# Fitting a nanobody to the helices of a YlbF family regulator

The helical surface of this YlbF family regulator from Verrucomicrobiae mixes oily and aromatic side chains with charged ones. A binder has to cover the first kind without stranding the second away from water or a polar partner.

Target sequence: METLSPNSAILEKTRELCTLILQSGEYQENVAKIEAFFADDGAQADYRAFAKLGEDLHHKQQAGEITEDDITGYETKLNEIKSNEVTSNFMNAEEALNSMASQISKQVGKTLELGRLPTPEDLESGGCCGGGSCGGDSC

Starting nanobody: QVQLQESGGGLVQPGGSLRLSCAASGTIIIFTPLGWYRQAPGKERELVASIDRKGRLNYAESVEGRFTISRDNVKNTLYLQMNSLKPEDTAMYYCRDEFLESWGQGTQVTVSS

Predicted complex (target, then binder):
């Protein structure tokens, strides 16, 4: 299997794309939010506690032991997490950066699949991202 | 919630190669510190390789140069490429979310002499 030459025009343009990503306000702002979360011990502890609660609920659901109190407790903690600016910013920043990566991957994947540049409609059809299996429109 | 599922283990001859996968669900792994650990029978679980949230790699001395950790953010999957396998590499291999301290179920790697 051959890879693209390091000097190929495709890889040169890909490096230019990565440079634009790094220079974008969306990248810079969201990375700053992620860094703020990892500098905030309280936010990290709250997020870990929320994640542990979710894990415990998953185990209870598998055992058929989940109760209304469990669901209410989870929803209460979720609302507390969403009201914390540092934690909310972290969750939104992760989603935003992942969405950016997915949109770029989808453009490339659709181009290879279709043999032409995708239209906005092609990108909205829910096609697969880069040869992976996709179960819905979120790809 | 975060779930980690390892795969790709198996039986291989010395000098062979395997690629382990750890599929993550319920989380986005792009900035998550992750690691591969192994546990041989009667031994403590030990770190094999890790990748921190900045992408910095760390390897146990016994595997450096032979194993490669990587992640694929599109597939939300952590990998361990294991080359030049030795009988000493025989163990149950686990992936771990280092921030949440969550473990996968493990996949068995057996290198027969």
């Amino acid at each position: 299997m051959e890879t693209l030459s390091p000097n190929s025009a495709i890889l040169e343009k890909t490096r230019e794309l990565c440079t634009l990503i790094l220079q974008s306000g969306e990248y810079q702002e969201n990375v700053a939010k992620i860094e703020a979360f990892f500098a905030d011990d309280g936010a990290q502890a709250d997020y870990r506690a929320f994640a542990k609660l979710g894990e415990d609920l998953h185990h209870k659901q598998q055992a058929g032991e989940i109760t209304e109190d469990d669901i209410t407790g989870y929803e209460t903690k979720l609302n507390e997490i969403k009201s914390n600016e540092v934690t909310s910013n972290f969750m939104n920043a992760e989603e935003a950066l992942n969405s950016m990566a997915s949109q770029i991957s989808k453009q490339v994947g659709k181009t290879l699949e279709l043999g032409r540049l995708p239209t906005p409609e092609d990108l909205e059809s829910g096609g697969c991202c880069g040869g992976g299996s996709c179960g819905g429109d979120s790809c | 919630q975060v779930q980690l599922q390892e795969s790709g283990g198996g039986l291989v001859q010395p000098g062979g190669s395997l690629r382990l996968s750890c599929a993550a669900s319920g989380t986005i792994i792009i900035f998550t510190p992750l690691g591969w650990y192994r546990q041989a029978p009667g031994k403590e679980r030990e770190l094999v390789a890790s990748i921190d949230r900045k992408g910095r790699l760390n390897y146990a001395e016994s595997v450096e140069g032979r194993f490669t950790i990587s992640r694929d953010n599109v597939k939300n999957t952590l990998y361990l490429q294991m080359n030049s396998l030795k009988p000493e590499d025989t163990a149950m291999y686990y992936c771990r979310d280092e921030f949440l301290e969550s473990w996968g179920q493990g996949t068995q790697v057996t290198v027969s002499s």

All structures and outcomes here are computed, with binding changes judged by a structure predictor's interface score rather than by experiment. Numbering runs sequentially along each chain, not by an antibody scheme. Each trial mutates the template, the best design so far. Mutated residues always belong to the nanobody.

## Phenylalanine 99 to tryptophan

Phe99, in the CDR3 loop, lies against the target's Phe37, Phe38, Gln44, Tyr47 and Arg48, with a backbone hydrogen bond to Arg48. Tryptophan is inferior by the score, and the model cannot place the nanobody reliably. The double ring may be too bulky for this pocket.

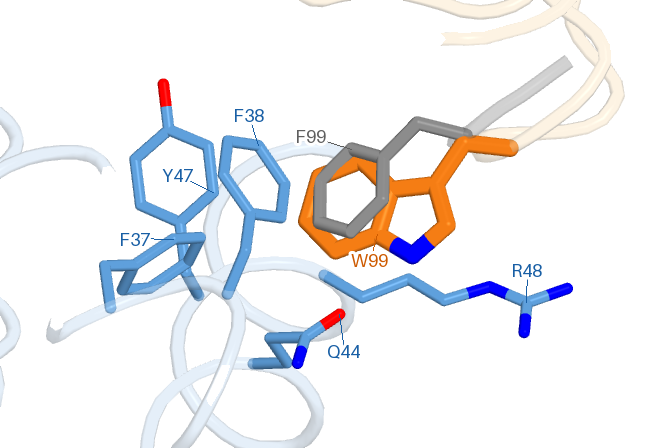
Phenylalanine 99 to tryptophan near Phe37, Phe38 and Tyr47, with the old side chain gray, the new one orange and target residues blue. Each close-up shows one of several predicted models, with close polar atoms joined by dashes; the description keeps to bonds found in a majority of the models.

## Phenylalanine 31 to isoleucine, arginine 53 to lysine

Phe31 in CDR1 touches the target's Ile34 and Leu97, while Arg53 in CDR2 meets Phe38 and forms a salt bridge with Glu35. The pair is expected to hurt badly, leaving no dependable binding geometry. Both replacements give up a flat group, but their effects cannot be separated.

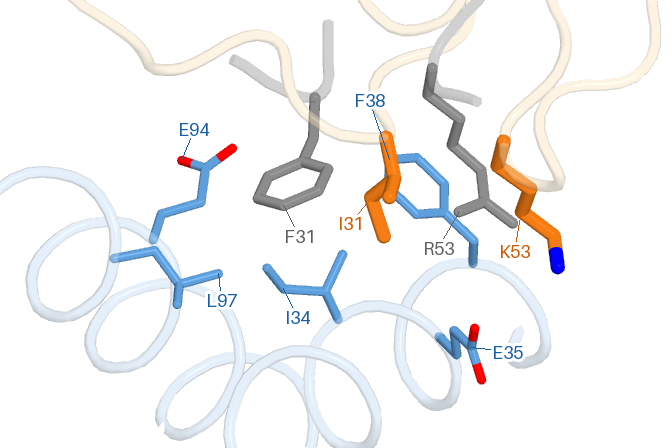
Phenylalanine 31 to isoleucine and arginine 53 to lysine, with the target's Ile34, Glu35, Phe38 and Leu97.

## Phenylalanine 99 to valine

Valine replaces the ring that sits among the target's Phe37, Phe38 and Tyr47. The variant scores as inferior, and its placement is uncertain. Valine is hydrophobic, but probably too short to fill the space.

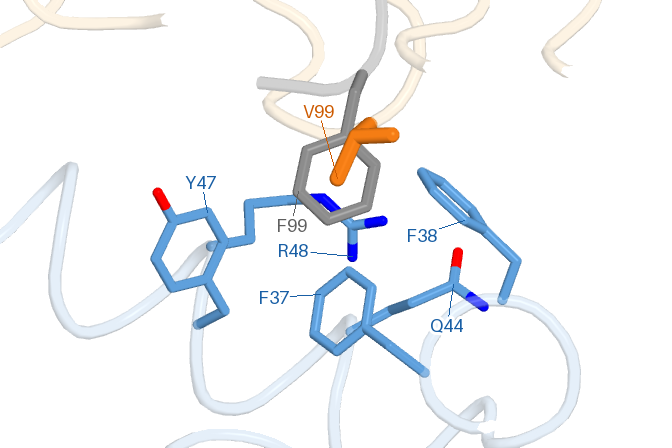
Phenylalanine 99 to valine beside the target's Phe37, Phe38 and Tyr47.

## Phenylalanine 31 to tyrosine

This mutation adds a hydroxyl to the ring touching the target's Ile34 and Leu97. The score is essentially unchanged, so the template stays. Tyr31 keeps Ile34 and loses Leu97, suggesting that the latter contact is dispensable.

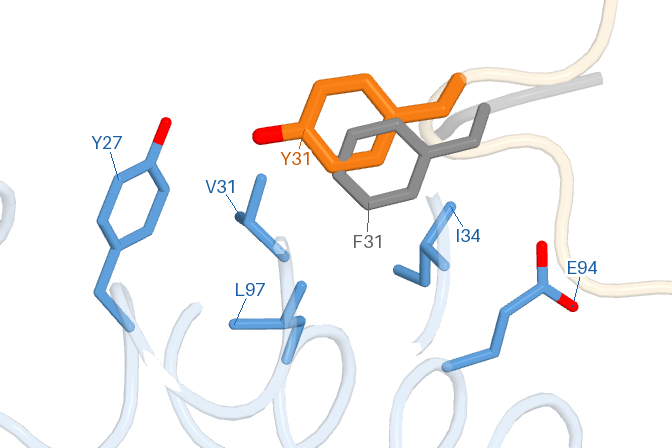
Phenylalanine 31 to tyrosine near the target's Ile34 and Leu97.

## Phenylalanine 99 to tyrosine

The same addition goes onto Phe99, in its pocket of target aromatics. The result is level with the template, which is kept. Tyr99 gains a hydrogen bond to the target's Gln44 but loses Phe37, Tyr47 and the backbone bond to Arg48, while the nanobody's Ile28 picks up Glu95. Gains and losses may cancel.

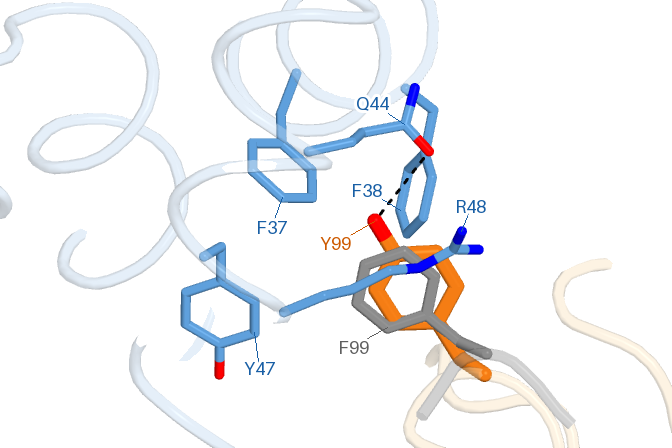
Phenylalanine 99 to tyrosine with the target's Phe38, Gln44 and Arg48.

## Lysine 54 to arginine, phenylalanine 99 to leucine

Lys54 forms a salt bridge with the target's Glu35, and Phe99 occupies the aromatic pocket. The combination is superior by the score and becomes the template.

Arg54 keeps the bridge and adds a hydrogen bond to the target's Tyr27. Leu99 retains the pocket's aromatic contacts and the backbone bond, and also reaches Phe90. The nanobody's Pro33 now meets Phe38 and its Glu101 pairs with Arg48, although Gln3 loses its hydrogen bond to His58 and Leu100 leaves Arg48. The loops seem to settle differently, and either mutation could be responsible.

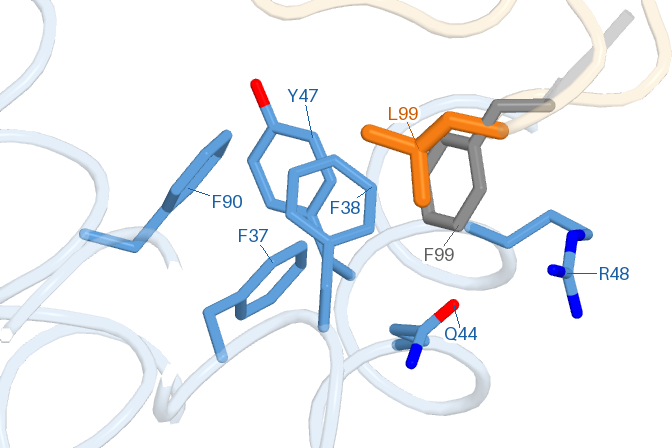
Phenylalanine 99 to leucine among the target's Phe37, Phe38, Tyr47 and Phe90.

## Isoleucine 28 to arginine

Ile28 rests against the target's Glu94 and Asn98. Arginine is expected to help, and it is carried forward. Arg28 keeps only Asn98, while the nanobody's Gln1 gains Glu55. A positive charge may suit the nearby acidic residues, but no salt bridge appears, so the contacts leave the gain unexplained.

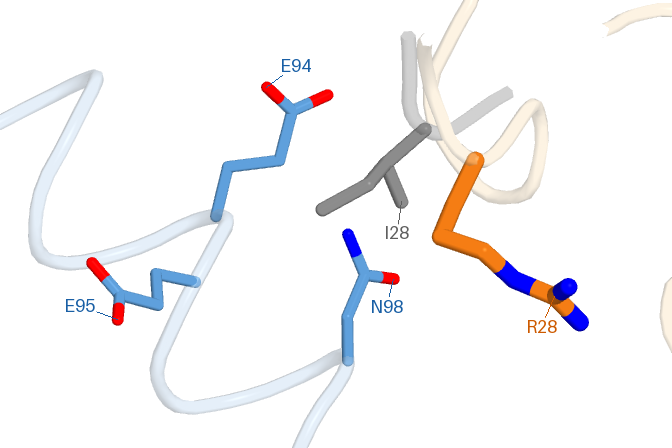
Isoleucine 28 to arginine near the target's Glu94, Glu95 and Asn98.

## Arginine 53 to threonine, leucine 99 to serine

Arg53 touches the target's Glu35 and Phe38, and Leu99 fills the pocket. This variant is far inferior by the score, with no trustworthy placement. Small polar side chains probably leave too much oily surface uncovered.

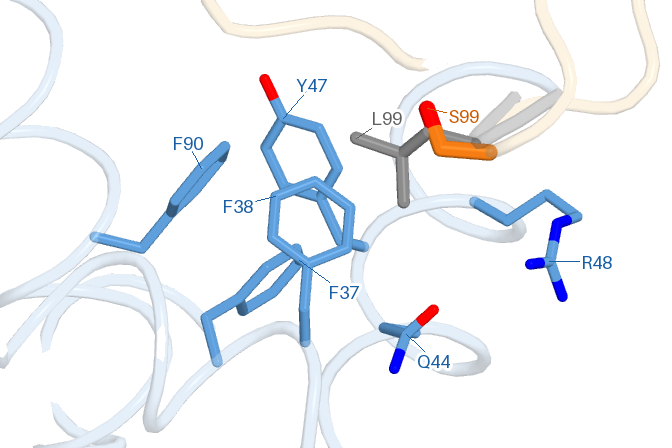
Leucine 99 to serine, laid onto the template's pose, near the target's Phe37, Phe38 and Tyr47.

## Threonine 27 to serine, arginine 54 to tyrosine, leucine 99 to tryptophan

The nanobody's Thr27 has no stable contact, Arg54 bonds to the target's Tyr27 and Glu35, and Leu99 sits in the pocket. Together the mutations are expected to hurt greatly, and the model finds no convincing complex. Tryptophan is a suspect, given its earlier result alone, though replacing Arg54 may also matter.

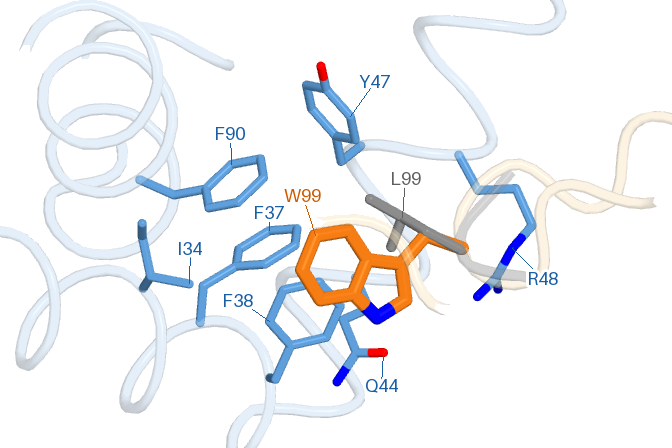
Leucine 99 to tryptophan, laid onto the template's pose, with the target's Phe37, Phe38, Tyr47 and Phe90.

## Arginine 53 to tryptophan

Arg53 lies along the target's Phe38 and pairs with Glu35. Tryptophan proves superior by the score and enters the template. Its ring spreads over Val31, Ile34, Glu35 and Phe38. Arg53's salt bridge to Glu35 is gone, and so is Arg54's, which suggests that covering this hydrophobic patch is worth more than pairing the charge.

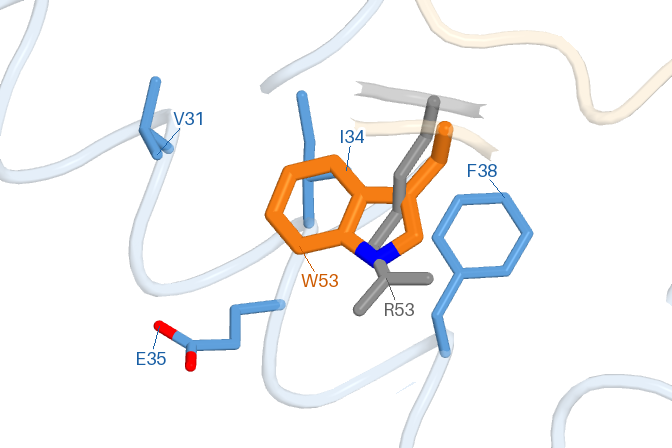
Arginine 53 to tryptophan against the target's Val31, Ile34, Glu35 and Phe38.

## Proline 33 to leucine, leucine 99 to alanine

Pro33 and Leu99 both touch the target's Phe38, with Leu99 also contacting the rest of the pocket. The score rates the pair far inferior, and the binding geometry is unresolved. Alanine likely leaves a cavity, and losing proline may also reshape CDR1.

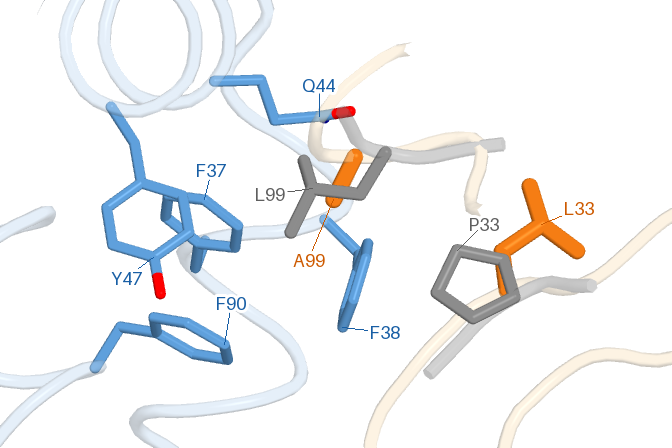
Proline 33 to leucine and leucine 99 to alanine near the target's Phe37, Phe38 and Tyr47.

## Leucine 99 to proline

Leu99 contacts the target's Phe37, Phe38, Gln44, Tyr47 and Phe90. Proline is expected to hurt. It holds the backbone bond to Arg48 but otherwise touches only Phe38, so that bond apparently cannot make up for an underfilled pocket.

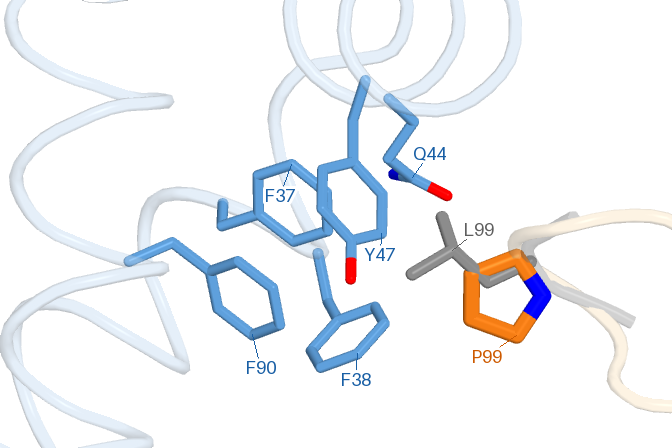
Leucine 99 to proline with the target's Phe37, Phe38, Tyr47 and Phe90.

## Threonine 27 to leucine, phenylalanine 31 to lysine

In this template Thr27 grazes the target's Asn98, and Phe31 covers Ile34 and Leu97. The variant comes out inferior by the score. Leu27 finds no lasting partner, Lys31 keeps only Ile34, and Arg54 swaps the target's Tyr27 for Glu35. Tyr31 lost Leu97 without penalty, so a charge beside an oily patch is a likelier cause, though Leu27 may contribute.

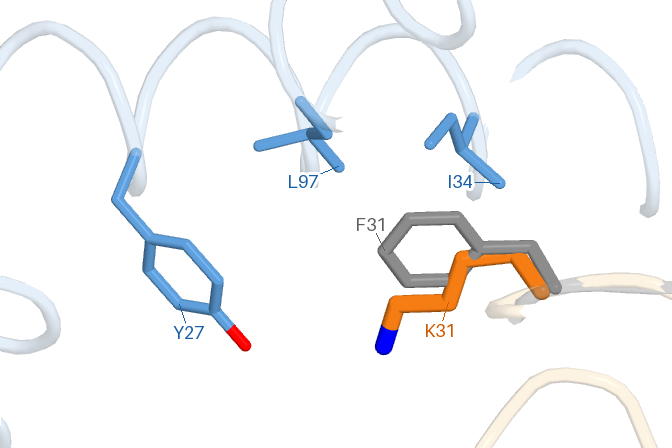
Phenylalanine 31 to lysine near the target's Tyr27, Ile34 and Leu97.

## Arginine 54 to lysine, glutamate 98 to aspartate, leucine 99 to glycine

Arg54 hydrogen-bonds to the target's Tyr27, Glu98 brushes Arg48, and Leu99 occupies the pocket. The set is expected to hurt severely, and no reliable complex emerges. Glycine, which empties the pocket and loosens the loop, is a plausible cause but is not tested alone.

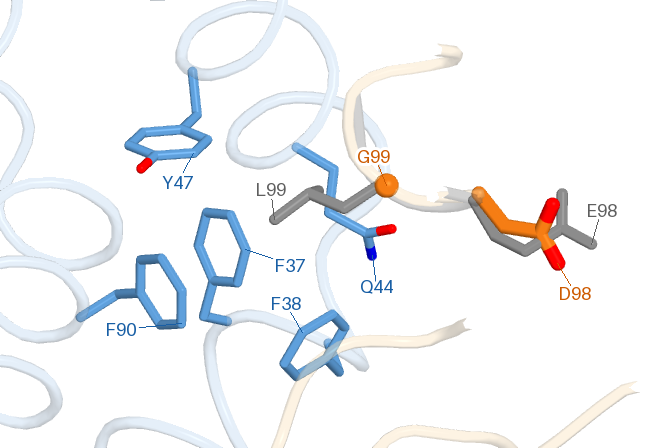
Glutamate 98 to aspartate and leucine 99 to glycine, laid onto the template's pose, near the target's Phe37, Phe38 and Tyr47.

## Proline 33 to threonine, leucine 99 to phenylalanine

Pro33 leans on the target's Phe38, and the pocket's Leu99 returns to its original identity. By the score this is far inferior, with the nanobody's position in doubt. Phe99 was accommodated in the starting design, which casts suspicion on Thr33, although the ring may fit this template less well.

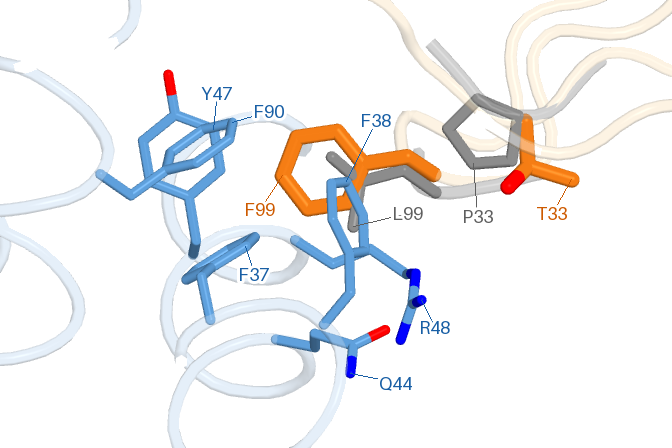
Proline 33 to threonine and leucine 99 to phenylalanine beside the target's Phe37, Phe38 and Tyr47.

## Isoleucine 30 to methionine, glutamate 98 to aspartate, leucine 100 to arginine

Ile30 skims the target's Asn98 and Ala101, Glu98 lightly touches Arg48, and Leu100 lies against Tyr47. These mutations are expected to help, and all three join the template. Met30 and Asp98 remain marginal contacts, while Arg100 touches Tyr47 and Ala51 and hydrogen-bonds to Tyr47. Its long stem and polar tip offer a plausible explanation, but no variant isolates it.

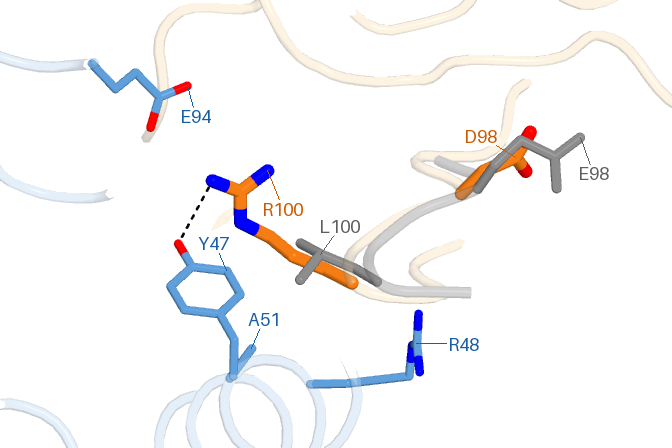
Glutamate 98 to aspartate and leucine 100 to arginine near the target's Tyr47, Arg48 and Ala51.

## Proline 33 to leucine

Pro33, which contacts the target's Phe38, now changes alone. Leucine is far inferior by the score. Yet it still touches Phe38, and the nanobody's Phe31 and Arg100 both gain Glu94, the latter through a salt bridge. The contacts do not explain the drop; proline's constrained backbone may be what holds CDR1 in shape.

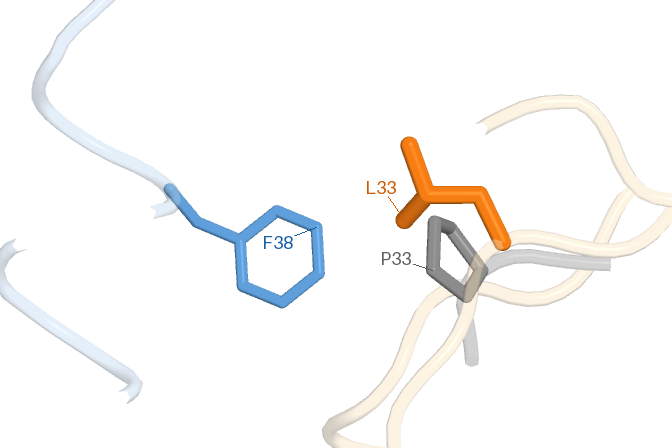
Proline 33 to leucine beside the target's Phe38.

## Serine 102 to threonine

Ser102 makes only glancing contact with the target's Glu55. Threonine leaves the score about where it was, and the template stands. The contact stays faint, so the extra methyl group probably has little to touch.

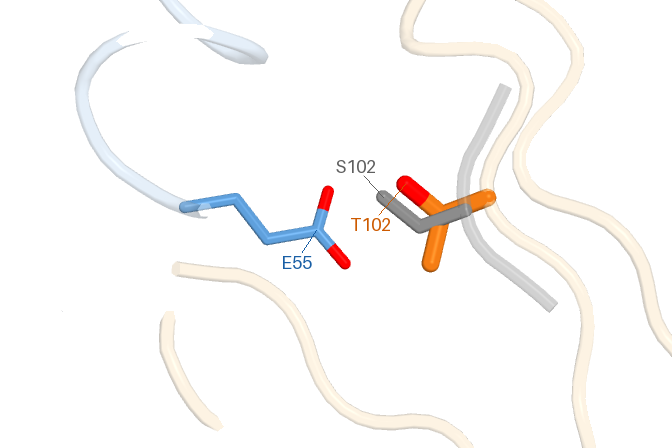
Serine 102 to threonine near the target's Glu55.

## What the target wants

The best design is the template carrying Arg28, Met30, Trp53, Arg54, Asp98, Leu99 and Arg100. It is far superior to the start by the score, and its interface is predicted with confidence.

Final nanobody: QVQLQESGGGLVQPGGSLRLSCAASGTRIMFTPLGWYRQAPGKERELVASIDWRGRLNYAESVEGRFTISRDNVKNTLYLQMNSLKPEDTAMYYCRDDLRESWGQGTQVTVSS

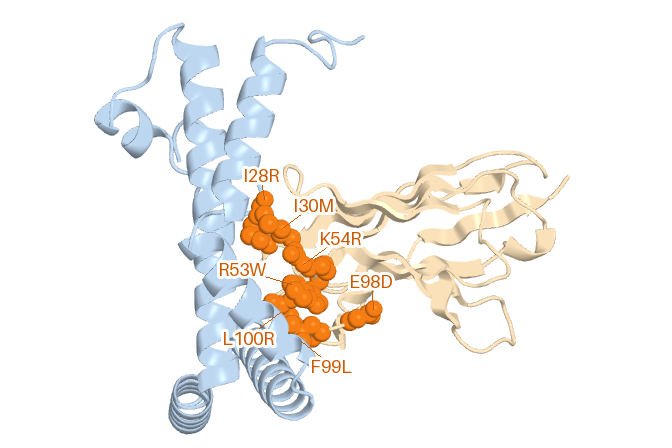
The final complex, with the target pale blue, the nanobody pale orange and side chains that differ from the start as orange spheres.

The predictions favor a hydrophobic center around the target's Phe38. Nanobody position 99 suits leucine, with phenylalanine and tyrosine comparable to each other in the starting design. Position 53 favors tryptophan across the target's Val31, Ile34 and Phe38, position 31 an aromatic ring against Ile34, and position 33 proline.

Around that center, the favored design uses long polar side chains: Arg28 by the target's Asn98, Arg54 bonded to Tyr27, Arg100 bonded to Tyr47, and Glu101 paired with Arg48. Of these, only Arg28 is tested alone.

The predictions argue against tryptophan or small residues at 99, replacing Pro33, and, less certainly, lysine at 31. They also give little reason to preserve the salt bridges to the target's Glu35 at the expense of covering the oily surface beside it.